# Substitutions in a nanobody against arsenate reductase

Target, a bacterial arsenate reductase: MALTFYWYPKCGTCRKAKKWLDEHEIAYEAVHIVENPPSKAQLKDYYEKSGLEIKKLFNTSGQKYRELGLKDKIPALSEDELLEMLASDGMLIKRPILAGDAFALFGFNEEDYEKNL

Starting nanobody (both chains numbered sequentially): EVQLVESGGGQVETGGSLRLSCQASGSTVNAPIMAWFRQRPGKEREFVATIFIIIGHITYGSSVKGRFTISRDNAKSTVYLQMNSLKPEDTAVYYCYAYKRGVESWGQGTQVTVSS

Predicted structure:
């Protein structure tokens, strides 16, 4: 019953989330989001389980997001195209991701972790 | 140990409606995450709907969004799935699910059959 935790070790938010999970003894498998990004099919599953607008799946503070001009391009692309783009480059994906059978959480909010885990 | 019991399954014609119920008991009472999954003939079990009871968030699989509604009655420890505009593709065994403090619980399933 382990969760899958996608993270980037250099990301402060990811480290806070990992510390929270470890302190609360939550079982998870850690996956490096850049070296082993979730597949397009996995991202579609997580997107649906998250209930988020698809633009929220993007790492908007990242250099790659800004260089590609994604703020202006996202409204013109289909969800399928956006999921394919996210799957192609783990640096584009909002992190961390905590994925279970019935839910997926993007980013780290301590209150959300406390209330749901 | 199974502490989730589904009911409300049955046969219905295309375009019809059914309401599934899931009674939680014991350790699954007030689970912060409850959900419905289904397994269609010859397919893997798939996500249908989740309700995050404490934060009030609700999510749906794309194939059922707009047609199905998940809800809860905390006083009865019951989660419901209202299924409208049913299609033959909705024929499946529907499973109730709960997640609480690292533990997943699954119901035994209830059959829904949608005839053409």
């Amino acid at each position: 019953m382990a969760l899958t935790f996608y993270w980037y070790p250099k990301c402060g938010t990811c480290r806070k989330a990992k510390k929270w999970l470890d302190e609360h003894e939550i079982a998870y498998e850690a996956v490096h989001i850049v070296e082993n990004p979730p597949s397009k099919a996995q991202l579609k599953d997580y997107y649906e389980k998250s209930g988020l607008e698809i633009k929220k799946l993007f790492n908007t503070s990242g250099q790659k997001y800004r260089e590609l001009g994604l703020k202006d391009k996202i409204p013109a692309l289909s969800e399928d195209e956006l999921l394919e783009m996210l799957a192609s480059d783990g640096m584009l994906i909002k992190r961390p991701i905590l994925a279970g059978d019935a839910f997926a959480l993007f980013g780290f909010n301590e209150e959300d972790y406390e209330k749901n885990l | 140990e199974v502490q989730l019991v589904e009911s409300g399954g049955g046969q219905v014609e295309t375009g019809g409606s059914l309401r599934l119920s899931c009674q939680a008991s014991g350790s699954t009472v007030n689970a912060p995450i409850m959900a419905w999954f289904r397994q269609r003939p010859g397919k893997e079990r798939e996500f249908v709907a989740t309700i995050f009871i404490i934060i009030g968030h609700i999510t749906y699989g794309s194939s059922v969004k707009g047609r199905f509604t998940i809800s809860r009655d905390n006083a009865k420890s019951t989660v419901y799935l209202q299924m409208n505009s049913l299609k033959p593709e909705d024929t499946a065994v529907y499973y109730c699910y709960a997640y609480k403090r690292g533990v997943e619980s699954w119901g035994q399933g209830t059959q829904v059959t949608v005839s053409s």

All structures and effects described here were predicted by a model, and no binding was measured.

## F52G

Nanobody F52, in CDR2, lay against target F103 and N116. Per the model, F52G probably impaired recognition severely. No reliable complex emerged, suggesting that the ring supplied essential packing that glycine could not. The starting design remained the current lead.

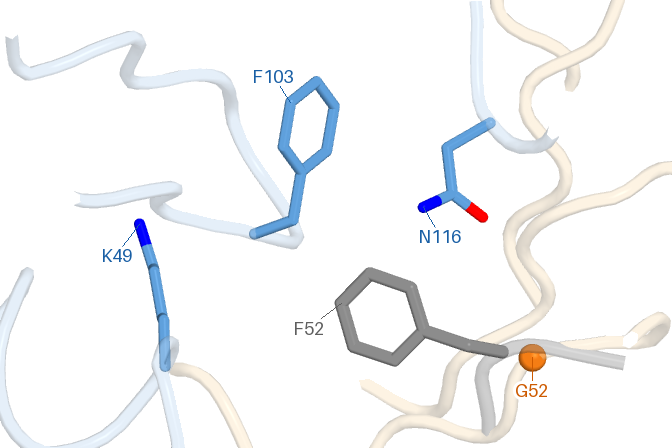
F52G laid onto the earlier design's pose, with the old side chain gray, the new residue orange, and target K49, F103 and N116 blue. These views use one predicted model apiece and draw its polar contacts as dashes; the text goes by what most predictions agree on, which may be fewer bonds.

## T50S

In CDR2, T50 hydrogen-bonded to the backbone of target A102. On this prediction, T50S would make binding far weaker, and it was dropped. The candidate could not be placed with confidence. Serine retains a hydroxyl, so threonine's methyl group may have oriented the bond or filled space.

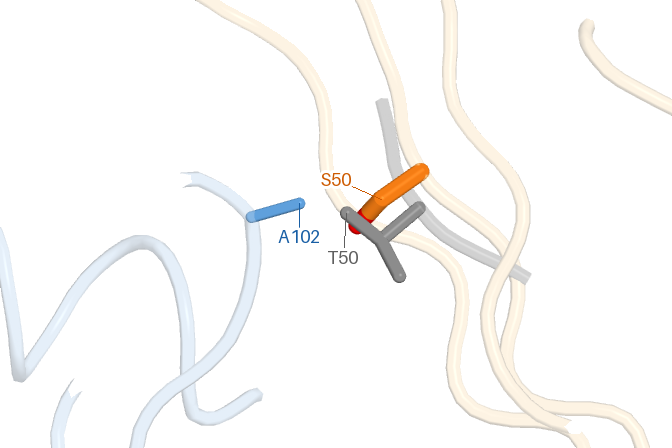
T50S beside target A102.

## Y99F

CDR3 residue Y99 rested on target F103 and L117. Predicted affinity improved with Y99F, which became the current lead. F99 kept those partners and reached target L3, while nanobody R101 gained a backbone hydrogen bond to target L117, although some packing was lost elsewhere. This nonpolar patch probably suited a ring without a hydroxyl.

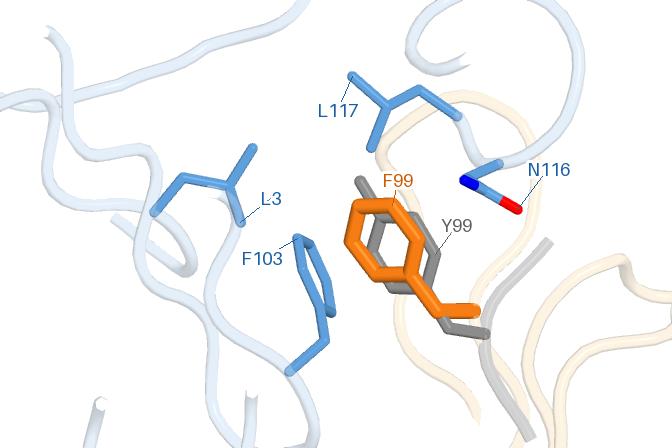
Y99F among target L3, F103, N116 and L117.

## P32K

P32, in CDR1, touched target N116. The model's verdict on P32K was improved binding, and it joined the current lead. K32 met target N116 and L117 and hydrogen-bonded to the backbone of E114. Lysine's reach and positive charge plausibly suited the exposed carbonyls at the end of this helix.

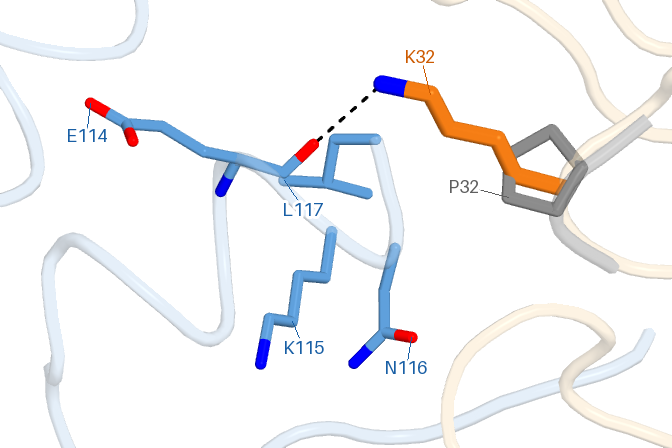
P32K near target E114, K115, N116 and L117.

## T59E

CDR2 residue T59 contacted target K49 and G51, hydrogen-bonding to the K49 backbone. According to the model, T59E probably damaged recognition badly, so threonine stayed. E59 lay against target S50 and G51, but the K49 bond vanished, as did the bond from nanobody H57 to target S50. A likely cause was that a carboxylate cannot donate a hydrogen bond as a hydroxyl does.

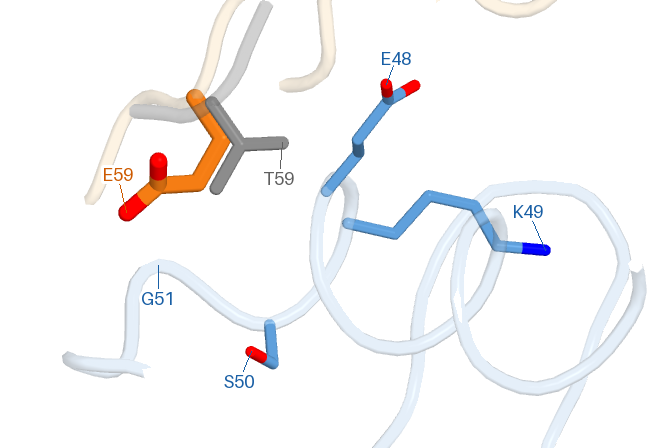
T59E beside target E48, K49, S50 and G51.

## E104D

E104, in CDR3, touched target D101 and hydrogen-bonded to its backbone, bringing like charges together. By this prediction, E104D would strengthen binding, and it was carried forward. D104 lost the bond and the packing yet remained near the target's acid, while nanobody Y97 regained contact with target D101. The shorter side chain may have eased crowding, but the contacts did not clearly explain the gain.

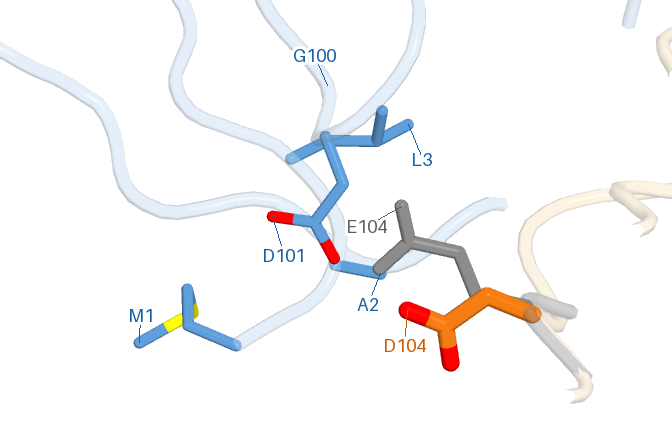
E104D near target M1, A2, L3, G100 and D101.

## R101L

Nanobody R101, in CDR3, only grazed target H24, I26 and L117. With R101L, the current lead's predicted affinity was roughly retained, and the substitution was not adopted. L101 leaned on target L117 and formed a backbone-to-backbone hydrogen bond with it. Arginine's charge apparently contributed little.

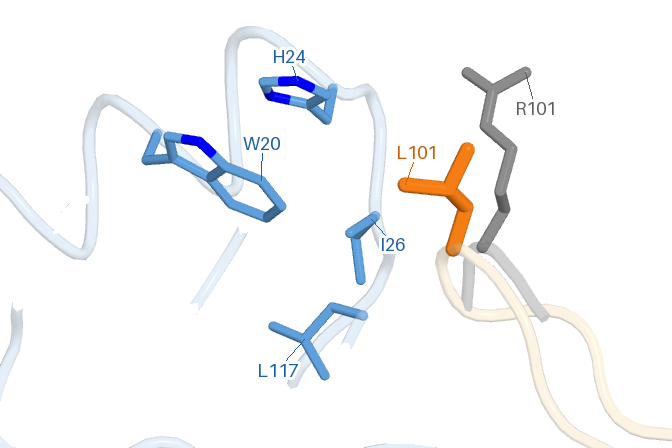
R101L near target W20, H24, I26 and L117.

## H57Y/I58T/D104L

In CDR2, H57 touched target G51 and hydrogen-bonded to the S50 backbone, whereas I58 made no lasting contact. In CDR3, D104 sat near the like charge of target D101. The computed verdict on H57Y/I58T/D104L was improved binding, and all three entered the current lead.

Y57 bonded to the backbones of both target S50 and G51, T58 still had no stable partner, and L104 merely brushed target A2 and D101. Nanobody Y97 gained a hydrogen bond to target D101. Relief of charge repulsion was a plausible contributor, but this candidate could not separate the substitutions' effects.

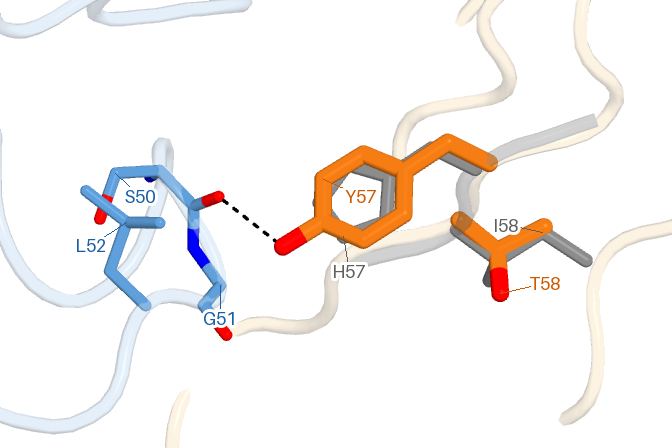
H57Y and I58T near target S50, G51 and L52.

## A35Y

CDR1 residue A35 made only glancing contact with target A102. Per the model, A35Y probably disrupted recognition severely, and it was discarded. No dependable binding arrangement was found. The light contact of alanine evidently did not mean there was room for a large ring.

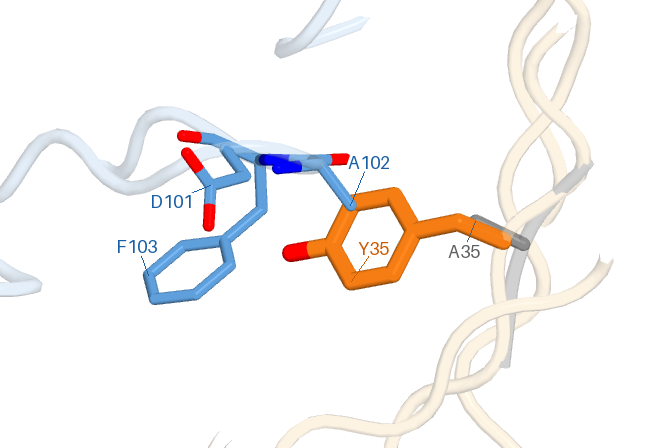
A35Y laid onto the earlier design's pose, near target D101, A102 and F103.

## I54W

I54, in CDR2, lay against target K115. On this prediction, I54W would weaken binding, so isoleucine was kept. W54 touched the same lysine and found no further partner. Its bulk may have fitted less well, though the contacts left the loss unexplained.

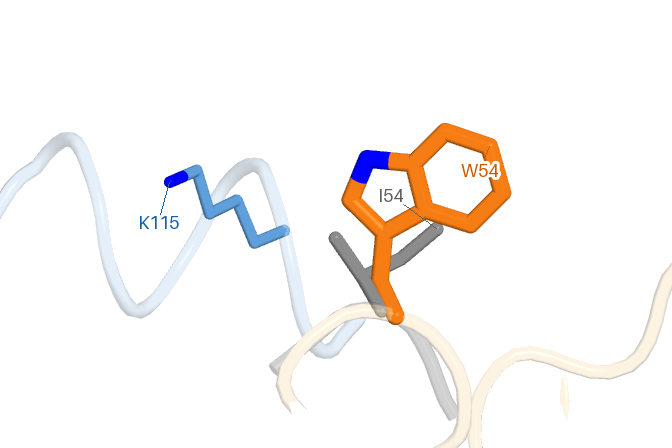
I54W beside target K115.

## F52I

In the current lead, F52 contacted target F103, L105 and N116. Predicted affinity fell sharply with F52I, which was set aside. As with glycine, the model could not settle on a complex. Hydrophobicity alone therefore seemed insufficient, and the site probably required a broad, flat ring.

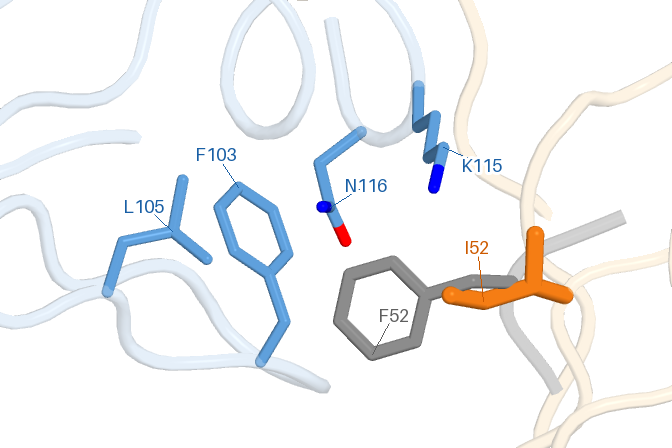
F52I among target F103, L105, K115 and N116.

## I33A

CDR1 residue I33 rested on target F103. The modelled verdict on I33A was reduced binding, and the current lead stood. A33 made no persistent contact, and nanobody F52 lost touch with target L105, although nanobody F47 reached target A102. Isoleucine probably both covered the target's ring and supported F52.

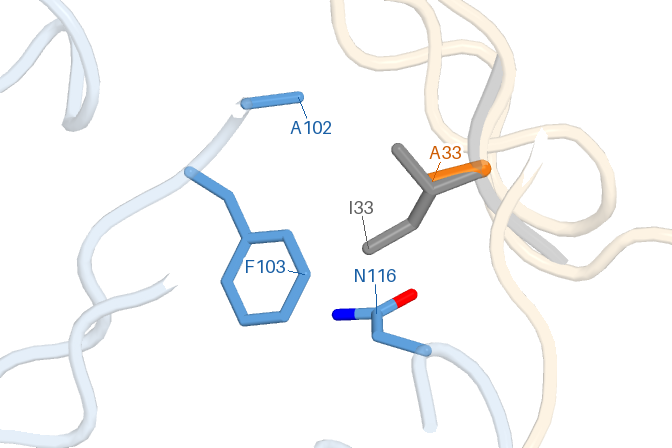
I33A near target A102, F103 and N116.

## L104A

Nanobody L104 barely reached target A2 and D101. In the model, L104A probably left recognition intact, and leucine stayed. A104 only skimmed target D101, and nanobody R101 lost its packing against target L117. Leucine's bulk thus seemed dispensable, so any earlier benefit at this position more likely came from removing the acid.

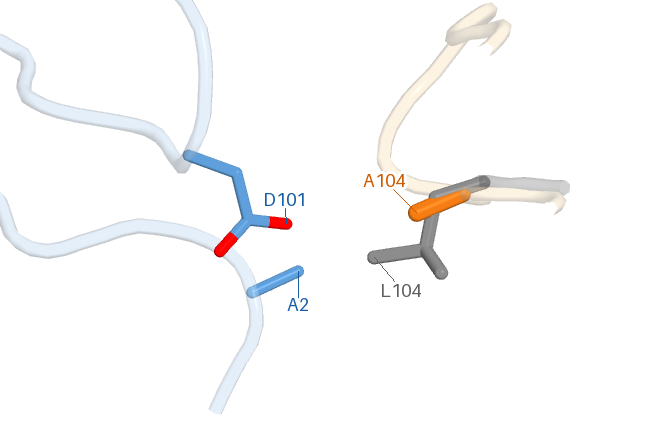
L104A near target A2 and D101.

## Y57H

Nanobody Y57 touched target G51 and hydrogen-bonded to the backbones of S50 and G51. By this prediction, reverting through Y57H would make binding little different, and tyrosine was retained. H57 kept the packing and the S50 bond but lacked the G51 bond. That bond apparently added little, pointing to D104L or I58T as the likelier source of the triple substitution's gain.

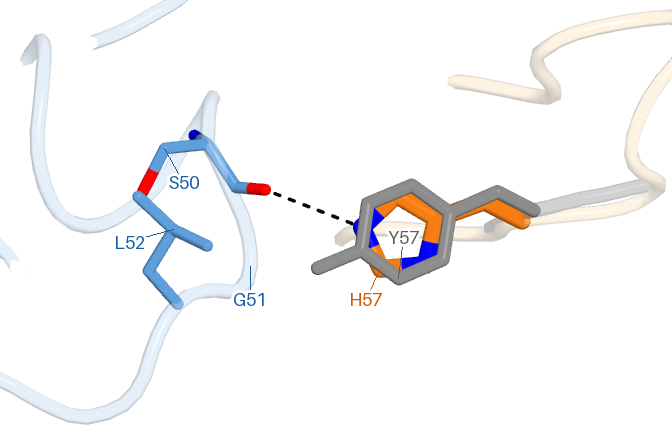
Y57H beside target S50, G51 and L52.

## A35G

Nanobody A35 still only grazed target A102. Computed affinity diminished greatly with A35G, and alanine was kept. The candidate yielded no trustworthy complex. Since tyrosine had fared as poorly, the methyl group may have filled a tight space or steadied the nanobody's backbone, roles its slight target contact would not reveal.

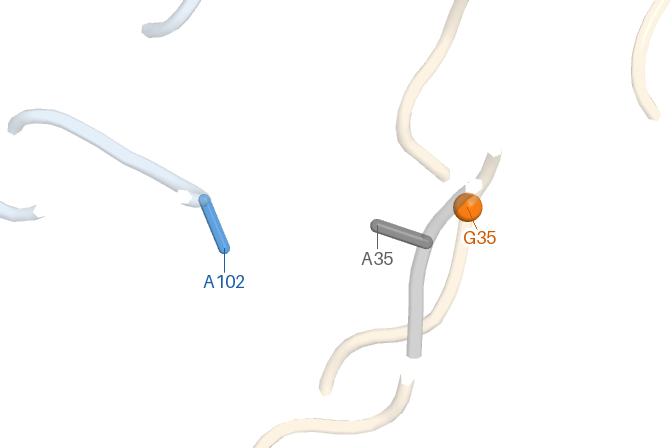
A35G beside target A102.

## R101S

In the current lead, nanobody R101 lay against target H24 and L117. The predicted verdict on R101S was essentially unchanged binding, so arginine remained. S101 hydrogen-bonded to the backbone of target L117 through both its side chain and its main chain. With arginine, leucine and serine performing alike, side-chain identity seemed to matter little here.

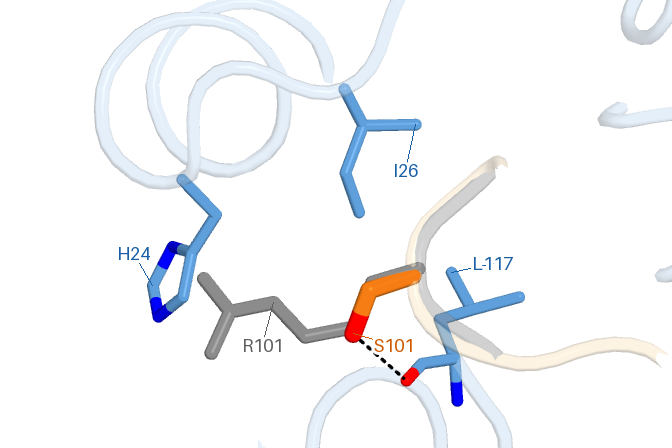
R101S near target H24, I26 and L117.

## What the target favors

The best design carried P32K/H57Y/I58T/Y99F/D104L, with the last position changed in two steps from E104, and was predicted to bind far better than the starting nanobody.

Its sequence: EVQLVESGGGQVETGGSLRLSCQASGSTVNAKIMAWFRQRPGKEREFVATIFIIIGYTTYGSSVKGRFTISRDNAKSTVYLQMNSLKPEDTAVYYCYAFKRGVLSWGQGTQVTVSS

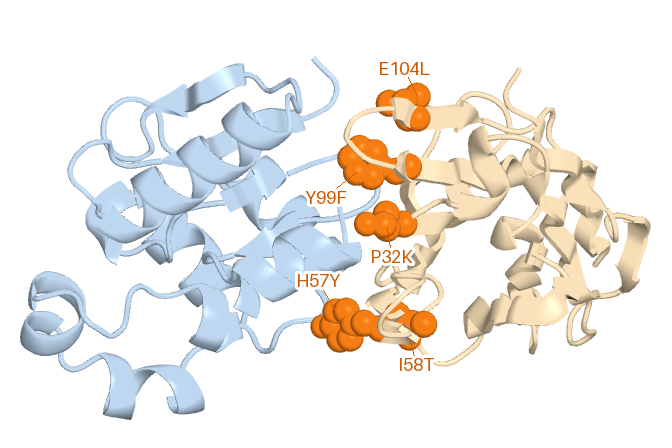
The whole final complex, with the target pale blue, the nanobody pale orange, and side chains that differ from the start as orange spheres.

The predictions favored nonpolar cover for the target surface formed by L3, F103, L105 and L117, supplied by phenylalanines at nanobody positions 52 and 99 and isoleucine at 33. Around it, they favored hydrogen-bond donors directed at the target's backbone: nanobody T50 to A102, T59 to K49, tyrosine or histidine at 57 to S50, and K32 to E114 and L117. Nanobody F37, F47, S62 and Y97 also contacted the target but were never varied.

Fit appeared strict at nanobody position 35, where alanine beat both a smaller and a larger residue, and isoleucine was preferred to tryptophan at 54. Position 101 was tolerant, and 104 accepted either leucine or alanine. The predictions argued against trimming nanobody I33 or T50, losing the ring at 52, or placing an acid at 59, and more tentatively against an acid at 104, close to target D101.